# Substitutions in a minibinder against a Vibrio MPN domain-containing protein

The target was an MPN domain-containing protein from Vibrio.

Target sequence: MSVLANYSNHSLFSVEEKDILNHAASILKSKLFVSEQTPLNSPELVKSFCQTSLASNESEVFGVIFLDSQHRVLRIKEMFNGTINAASVYPREVVKESLATNASAVIFYHNHPSGDATPSQADRRITRRLTDALALVDIRVLDHFVVSFEDVVSFAERGWI

Starting binder sequence: SPDAEFFLRLAERIRERRAQHPEAVDRVVRVLREMAAEIERAERTGETLSPEHMRRFLDLSREAIRELRALRAQ

Structure prediction before any mutation:
Amino acid sequence: MSVLANYSNHSLFSVEEKDILNHAASILKSKLFVSEQTPLNSPELVKSFCQTSLASNESEVFGVIFLDSQHRVLRIKEMFNGTINAASVYPREVVKESLATNASAVIFYHNHPSGDATPSQADRRITRRLTDALALVDIRVLDHFVVSFEDVVSFAERGWI
Amino acid sequence: SPDAEFFLRLAERIRERRAQHPEAVDRVVRVLREMAAEIERAERTGETLSPEHMRRFLDLSREAIRELRALRAQ
């Protein structure tokens, strides 16, 4: 019980621990916006950013990385909060933001506060729904990362994208 | 560097507030000081951080969190 509680309970992060995570995420975000880097040169860095950015959240947060045709970062936005499913994730809002940024591609990421980064069937269904919506406007989904403090799971590495 | 100063000030605050566990505090302070040094080293090499510097910095961030949680549990 105590080991599981320590691993799975984000509410146990102190102010100092959250400050470290938030400041580290801010540094990475600032470097991604100046990036001559392509996603292919730093896929592990993108995973680490997604993980660090959401690790301290007590609820599920769904974020989107918007990319240009050269896969440079145009914007990173945490777009939805709460249990991630069809009732809490709105394709029209992702499409609107994609068009506003002139994105050619996107990467999704969201956290599991439980500490188990295994994607659910709901995660897979919403990813397909978003992918279909974005395909209608010629925007490609490159990956979806499910993150916890210790783990990251990639949909693309699983063959689901 | 403001980013490096953030971690140095945090290290000093922890050292001041947690004196009853000197070995555990020393481990946290060392990690935070290494984080500051990594930022300054990376900033000397240019406007961008290499993936290797960023990965090392993030690894240190995770280590700092684990050490802080261990210290808080005492």

All structures and effects on binding were computed predictions, not measurements.

## 1. L10M and M54T

In the starting binder, L10 in helix 1 lay against target I20, and M54 in helix 3 against target L45. Together, L10M and M54T were predicted to strengthen the interaction, and the mutant became the parent sequence. M10 still met target I20, while T54 touched target E44 and L45. A small polar residue may have suited this partly charged surface, but the comparison did not separate the substitutions.

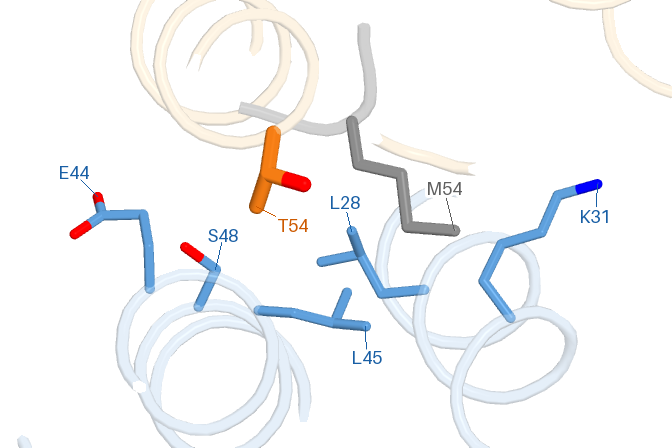
M54T, with the old side chain in gray, the new one in orange and target L28, K31, E44, L45 and S48 in blue. Here and below, any dashes link polar atoms that lie close in one sampled model; the description keeps to bonds found in a majority of the models.

## 2. D3S

Binder D3, in helix 1, hydrogen-bonded to target H23 and rested on I27. Predicted binding after D3S was about the same, and the parent sequence was retained. Serine kept the contact with target I27 but lost the hydrogen bond, suggesting that this bond was dispensable when the residue remained small and polar.

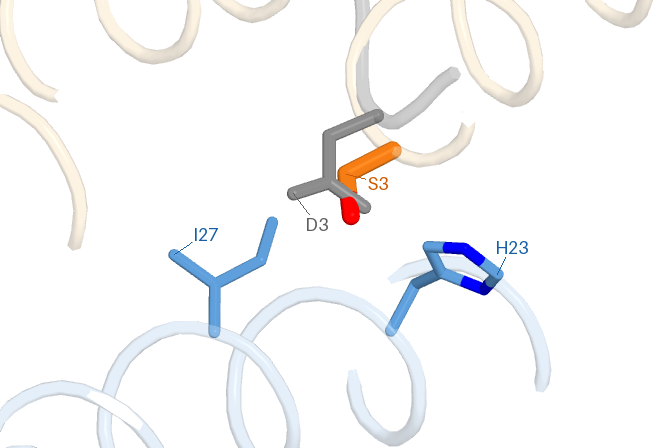
D3S with target H23 and I27.

## 3. R55Y

Binder R55, in helix 3, only grazed target E44. In the model, R55Y rendered the binder less sticky toward the target, and it was dropped. The tyrosine settled against target L45, but that contact may not have compensated for removing a positive charge near the acidic E44.

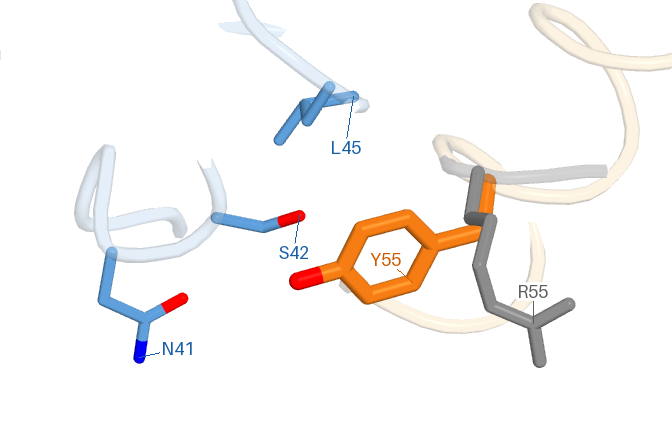
R55Y with target N41, S42 and L45, the old binder overlaid on the new pose.

## 4. D3L

D3L placed leucine where the binder's aspartate had bonded to target H23 and touched I27. The modelled interface was much less stable, and the substitution was discarded. Leucine could not form the side-chain hydrogen bond and scarcely reached target I27. Because serine had tolerated losing that bond, the likelier cause was the poor fit of a bulkier, nonpolar side chain.

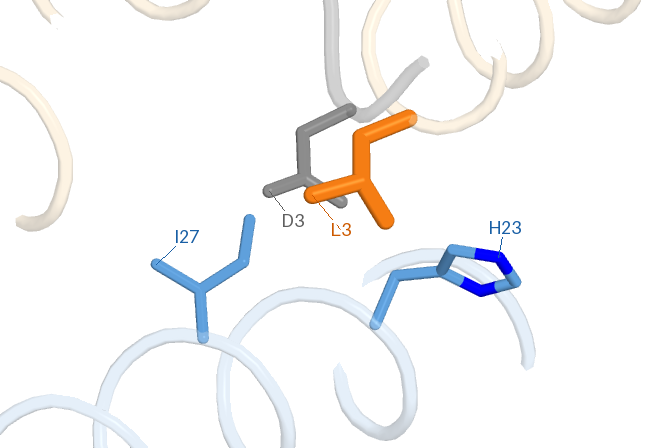
D3L with target H23 and I27.

## 5. R18Y

Binder R18, in the loop after helix 1, had no consistent contact with the target. R18Y was predicted to strengthen the interaction greatly and was carried forward. The tyrosine also lacked a consistent partner, so its own contacts did not explain the gain. Binder M10 and R13 newly touched target E16, R13 through a salt bridge, which suggested an indirect effect on how helix 1 sat.

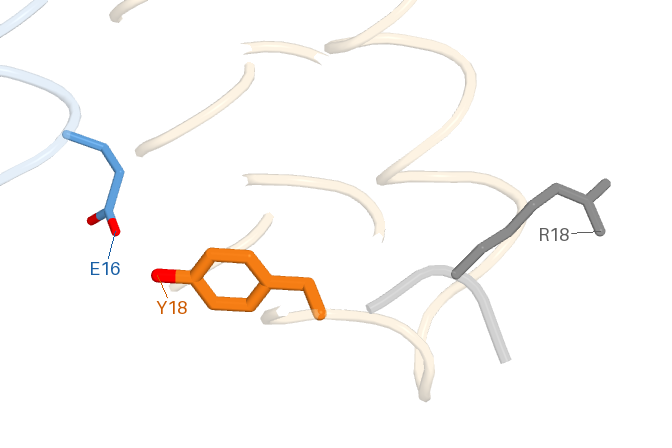
R18Y with target E16, the old binder overlaid on the new pose.

## 6. I14Y and R72K

Binder I14, in helix 1, touched target E16, while R72 in helix 3 lay against target S14 and formed a salt bridge with E17. Computed binding after I14Y and R72K was much weaker, and neither was kept. Y14 still touched target E16, and K72 hydrogen-bonded to target S14 and paired with E16 instead of E17. Binder M10 and R13 lost hold of target E16, possibly through crowding by either new residue.

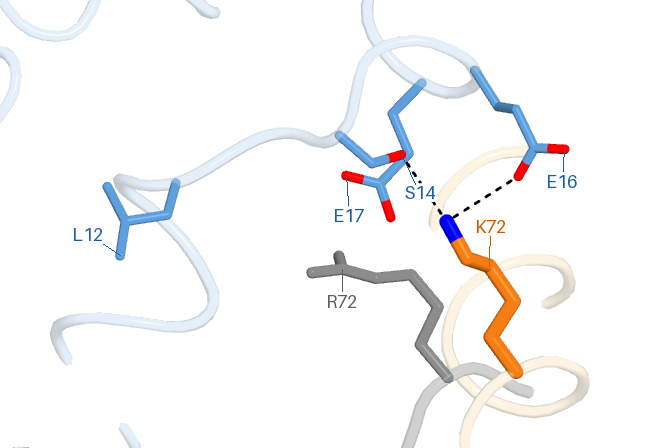
R72K with target L12, S14, E16 and E17.

## 7. I65K

Binder I65, in helix 3, sat among target F13, E17, I20, L21 and F149. I65K made the binder far less sticky in the prediction and was rejected. Lysine touched target L21 and F149 and bonded to the F149 backbone, but the binder shifted position. Placing a charge in this largely hydrophobic patch probably cost more than the hydrogen bond returned.

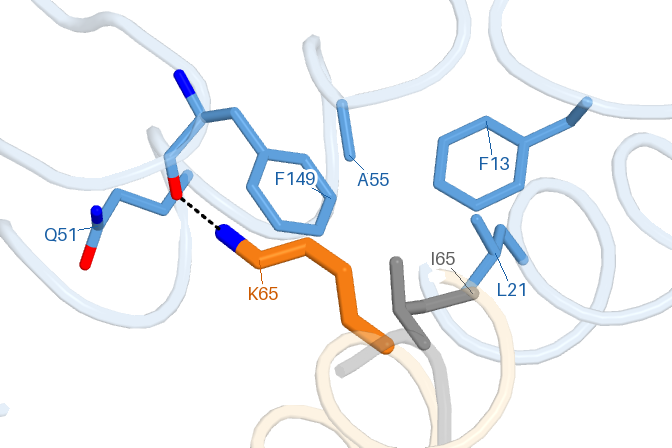
I65K with target F13, L21, Q51, A55 and F149, the old binder overlaid on the new pose.

## 8. F7I

Binder F7, in helix 1, rested on target H23 and I27. After F7I, the interface was expected to be much less stable, so phenylalanine stayed. Isoleucine reached only target H23, the binder moved, and its R13 lost salt bridges to target E16 and D19. The shorter, branched side chain apparently could not span the surface covered by the ring.

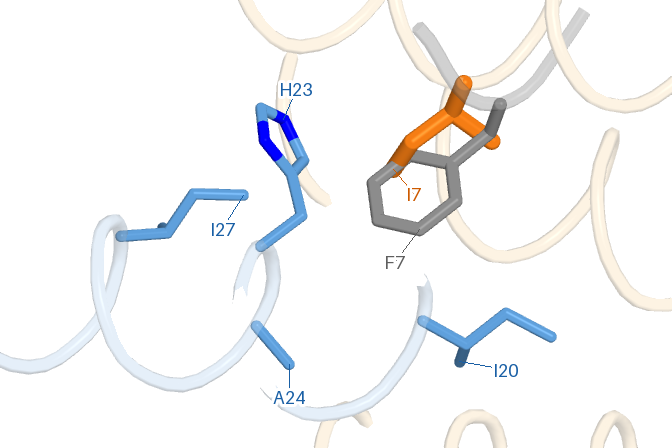
F7I with target I20, H23, A24 and I27.

## 9. F6M and S61A

Binder F6, in helix 1, covered target D19 and H23, while S61 in helix 3 brushed target A24. F6M with S61A was predicted to weaken the interaction greatly, and both were dropped. M6 retained only target H23, A61 lightly touched target I20 and A24, and binder D3 lost its hydrogen bond. Removal of the ring was a plausible cause, although S61A could have contributed.

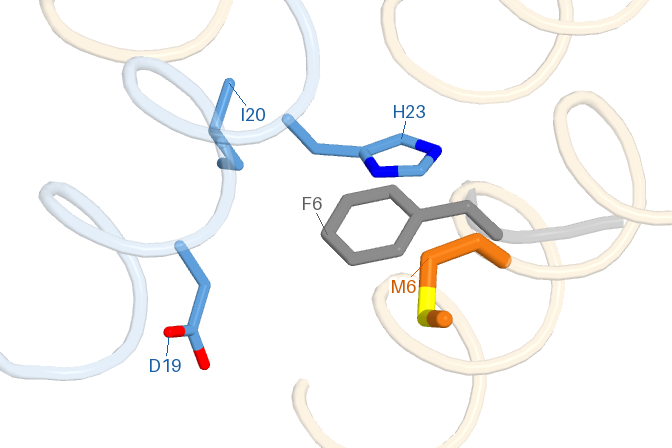
F6M with target D19, I20 and H23.

## 10. Y18H

Binder Y18 occupied the loop without a lasting target contact. Modelled binding after Y18H was essentially the same, and the parent sequence kept tyrosine. Histidine hydrogen-bonded to target E16, while binder R13 lost its salt bridge to that residue. These changes may have offset each other, or the bridge may have mattered little.

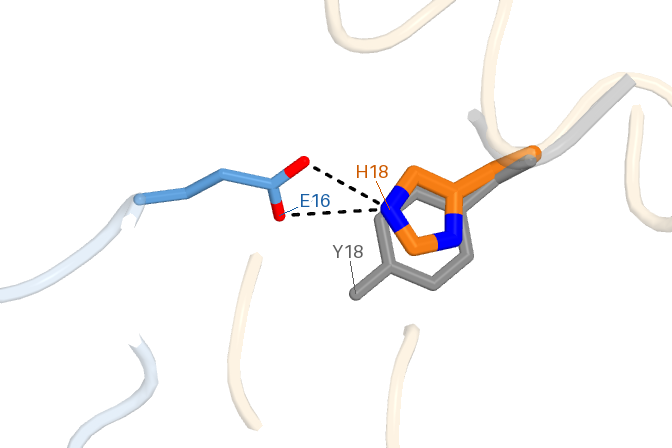
Y18H with target E16.

## 11. L68R

Binder L68, in helix 3, lay against target E17. L68R rendered the modelled binder much less sticky and was not adopted. Arginine formed salt bridges with target E16 and E17 and a hydrogen bond to S14, but binder R13 and R17 lost contacts with target E16. The new charge may have competed with existing arginines while removing useful hydrophobic surface.

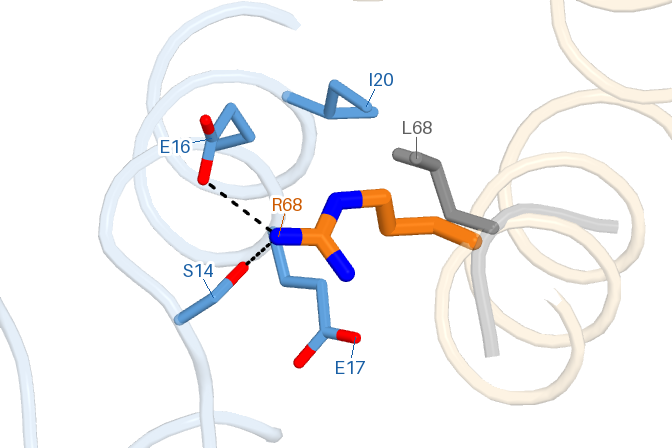
L68R with target S14, E16, E17 and I20.

## 12. L58V

Binder L58, in helix 3, touched target S48 in the parent sequence. The interface after L58V was predicted to be more stable, and this mutant became the new parent sequence. Despite being smaller, valine met both target L45 and S48. A compact side chain may have let helix 3 sit more comfortably against this target helix.

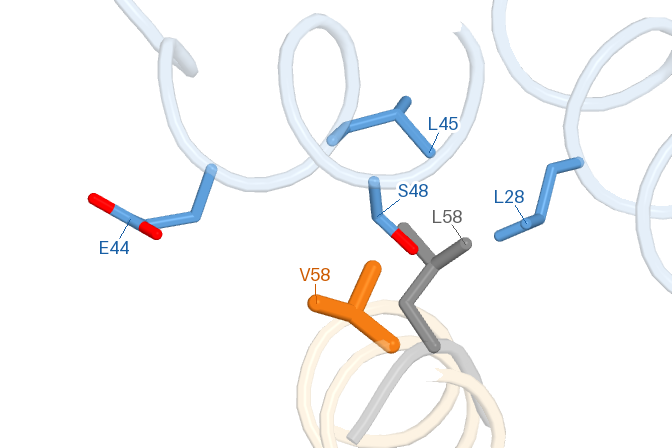
L58V with target L28, E44, L45 and S48, the old binder overlaid on the new pose.

## 13. F6L

In helix 1, binder F6 now contacted target D19, I20 and H23. F6L sharply weakened the computed interaction and was discarded. Leucine held only target H23, the binder changed position, and its D3 lost the hydrogen bond to H23. As with methionine, contact narrowed, suggesting that the site needed the ring's breadth as well as hydrophobicity.

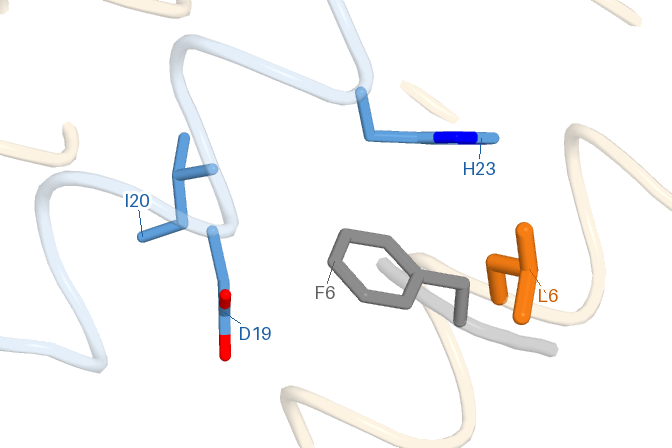
F6L with target D19, I20 and H23.

## 14. T54M

T54M restored the original helix 3 residue where threonine had been touching target L45. Predicted binding was weaker, so threonine remained. Methionine reached target E44 and L45, but binder L49 lost target V34 and binder F57 lost target L28. The longer side chain may have disturbed nearby packing, which supported a contribution from M54T in the first mutant.

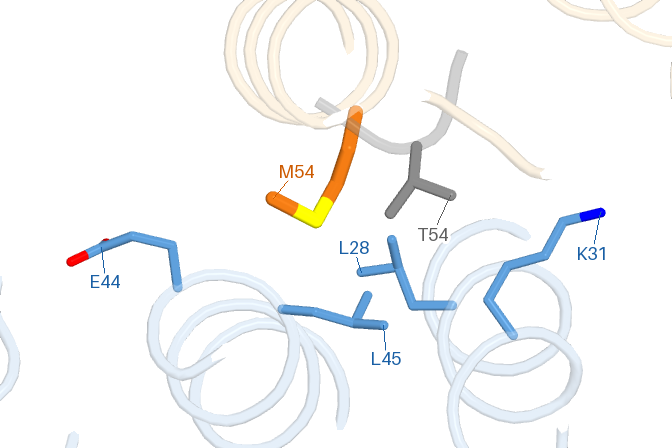
T54M with target L28, K31, E44 and L45.

## 15. F57Q

Binder F57, in helix 3, lay across target I27, L28 and K31. In the prediction, F57Q left the binder about as sticky as before, and the parent sequence was unchanged. Glutamine kept only the contact with target K31. The contacts did not explain this tolerance, although it suggested that this ring mattered less than those in helix 1.

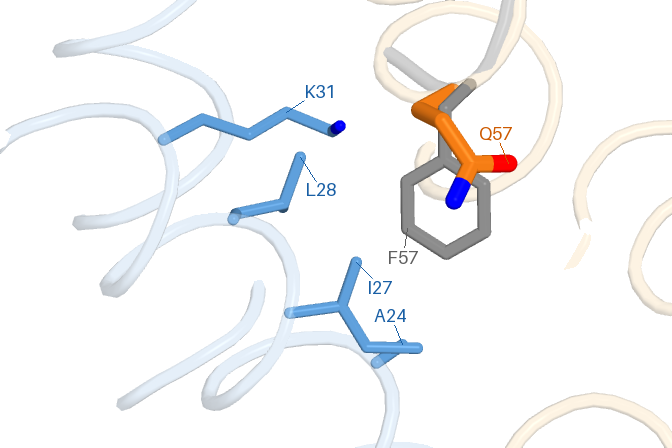
F57Q with target A24, I27, L28 and K31.

## 16. V58Y and L71Y

In helix 3, binder V58 contacted target L45 and S48, and binder L71 skimmed target E17. After V58Y and L71Y, the predicted interface was far less stable, and neither was retained. The binder could not be placed reliably, so no new contacts could be assigned. Tyrosine may have been too large where valine had outperformed leucine, but an effect of L71Y could not be excluded.

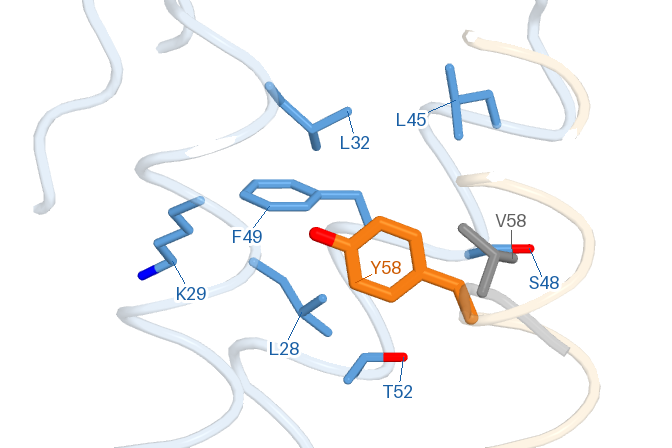
V58Y with target L28, K29, L32, L45, S48, F49 and T52.

## 17. I65W and R69W

In helix 3, binder I65 touched target Q51, T52 and F149, while binder R69 lay on target F13 and F149 and hydrogen-bonded to the L12 backbone. I65W with R69W was predicted to weaken the interaction, and the pair was dropped. W65 spread over target F13, L21, Q51, A55, S56 and F149 and bonded to the F149 backbone. W69 kept the aromatic contacts but lost the hydrogen bond. The added bulk may have strained the fit, though neither substitution was tested alone.

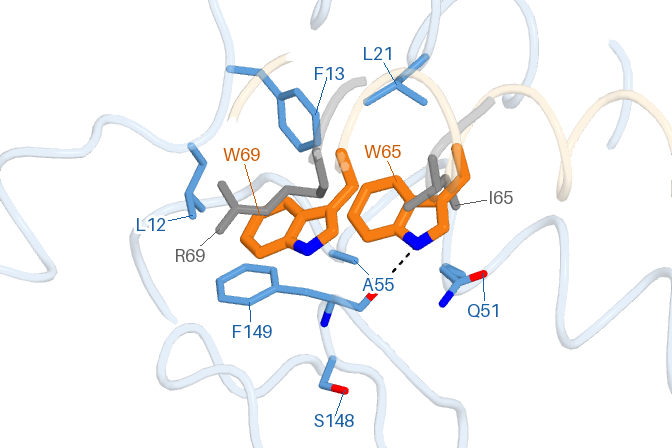
I65W and R69W with target L12, F13, L21, Q51, A55, S148 and F149.

## 18. D3N and R69V

Binder D3 engaged target H23 and I27, while binder R69 met target F13, F149 and the L12 backbone. Computed binding after D3N and R69V was about the same, and neither was carried forward. Asparagine reproduced the aspartate's contacts, and valine kept target F13 and F149 without the backbone bond. Binder Y18 gained a hydrogen bond to target E17. Neither charge appeared essential, although opposing effects could have cancelled.

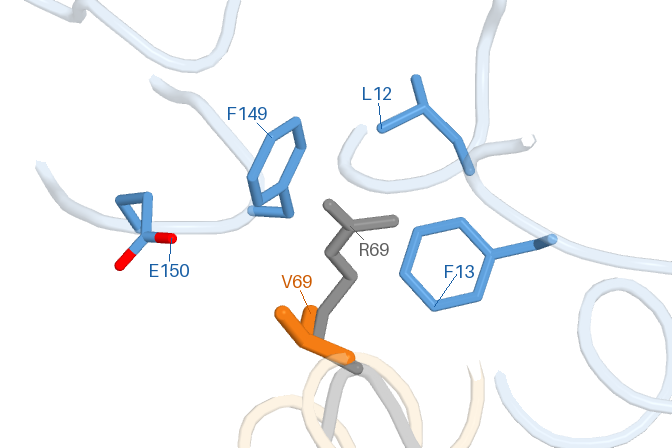
R69V with target L12, F13, F149 and E150.

## 19. I39V and R69Y

Binder I39, in helix 2, made marginal contact with target I27, and binder R69 again met target L12, F13 and F149. I39V with R69Y left the modelled binder roughly as sticky as before, so the parent sequence stood. V39 had no persistent target contact, Y69 rested on target F13 and F149, and binder Y18 bonded to target E17. Preserved packing at position 69 may have been sufficient.

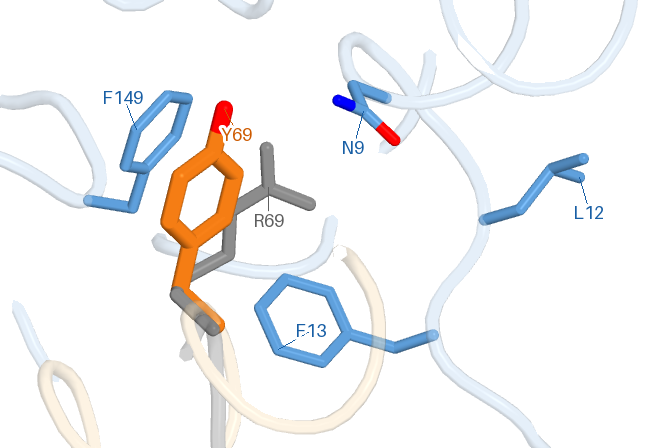
R69Y with target N9, L12, F13 and F149.

## Final design and target preferences

The best design was mutant 12, which carried L10M, R18Y, M54T and L58V. It was predicted to bind far better than the starting binder, with a confidently modelled interface.

Final binder sequence: SPDAEFFLRMAERIRERYAQHPEAVDRVVRVLREMAAEIERAERTGETLSPEHTRRFVDLSREAIRELRALRAQ

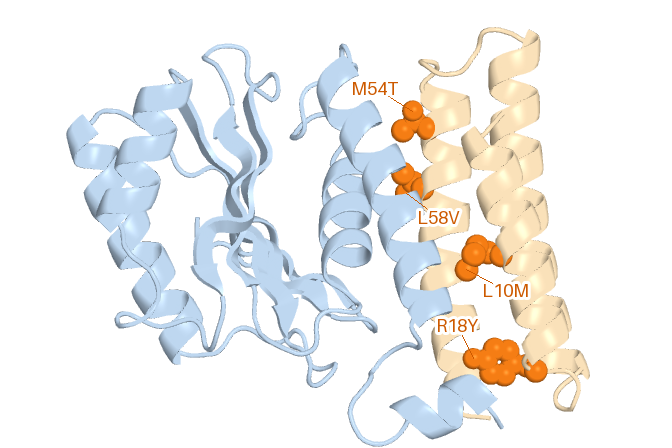
The final complex, with the target in pale blue, the binder in pale orange and side chains that differ from the start as orange spheres.

The predictions favored an interface carried by binder helices 1 and 3. In helix 1, they favored phenylalanine at positions 6 and 7, covering target D19, I20, H23, A24 and I27, over the aliphatic replacements tried. Position 3 suited a small polar residue rather than leucine. Binder M10 and I14 lay on target I20, and binder R13 and R17 paired with target E16. At loop position 18, tyrosine was much preferred to arginine and histidine did about as well, for reasons the contacts left unclear.

In helix 3, the predictions favored compact threonine at 54 and valine at 58 against target L45. They also favored isoleucine at 65 and leucine at 68, beside the hydrophobic patch formed by target F13, I20, L21 and F149. Position 57 tolerated glutamine, and position 69 accepted valine or tyrosine in paired substitutions. The changes to avoid were positive charge at 65 or 68, methionine at 54 and tyrosine at 55. Large aromatics at 58 and 71 or at 65 and 69, and I14Y with R72K, were also disfavored, though tested only as pairs. Added contacts or salt bridges alone did not ensure stronger predicted binding, which appeared to depend more on side chains that fitted without displacing their neighbors.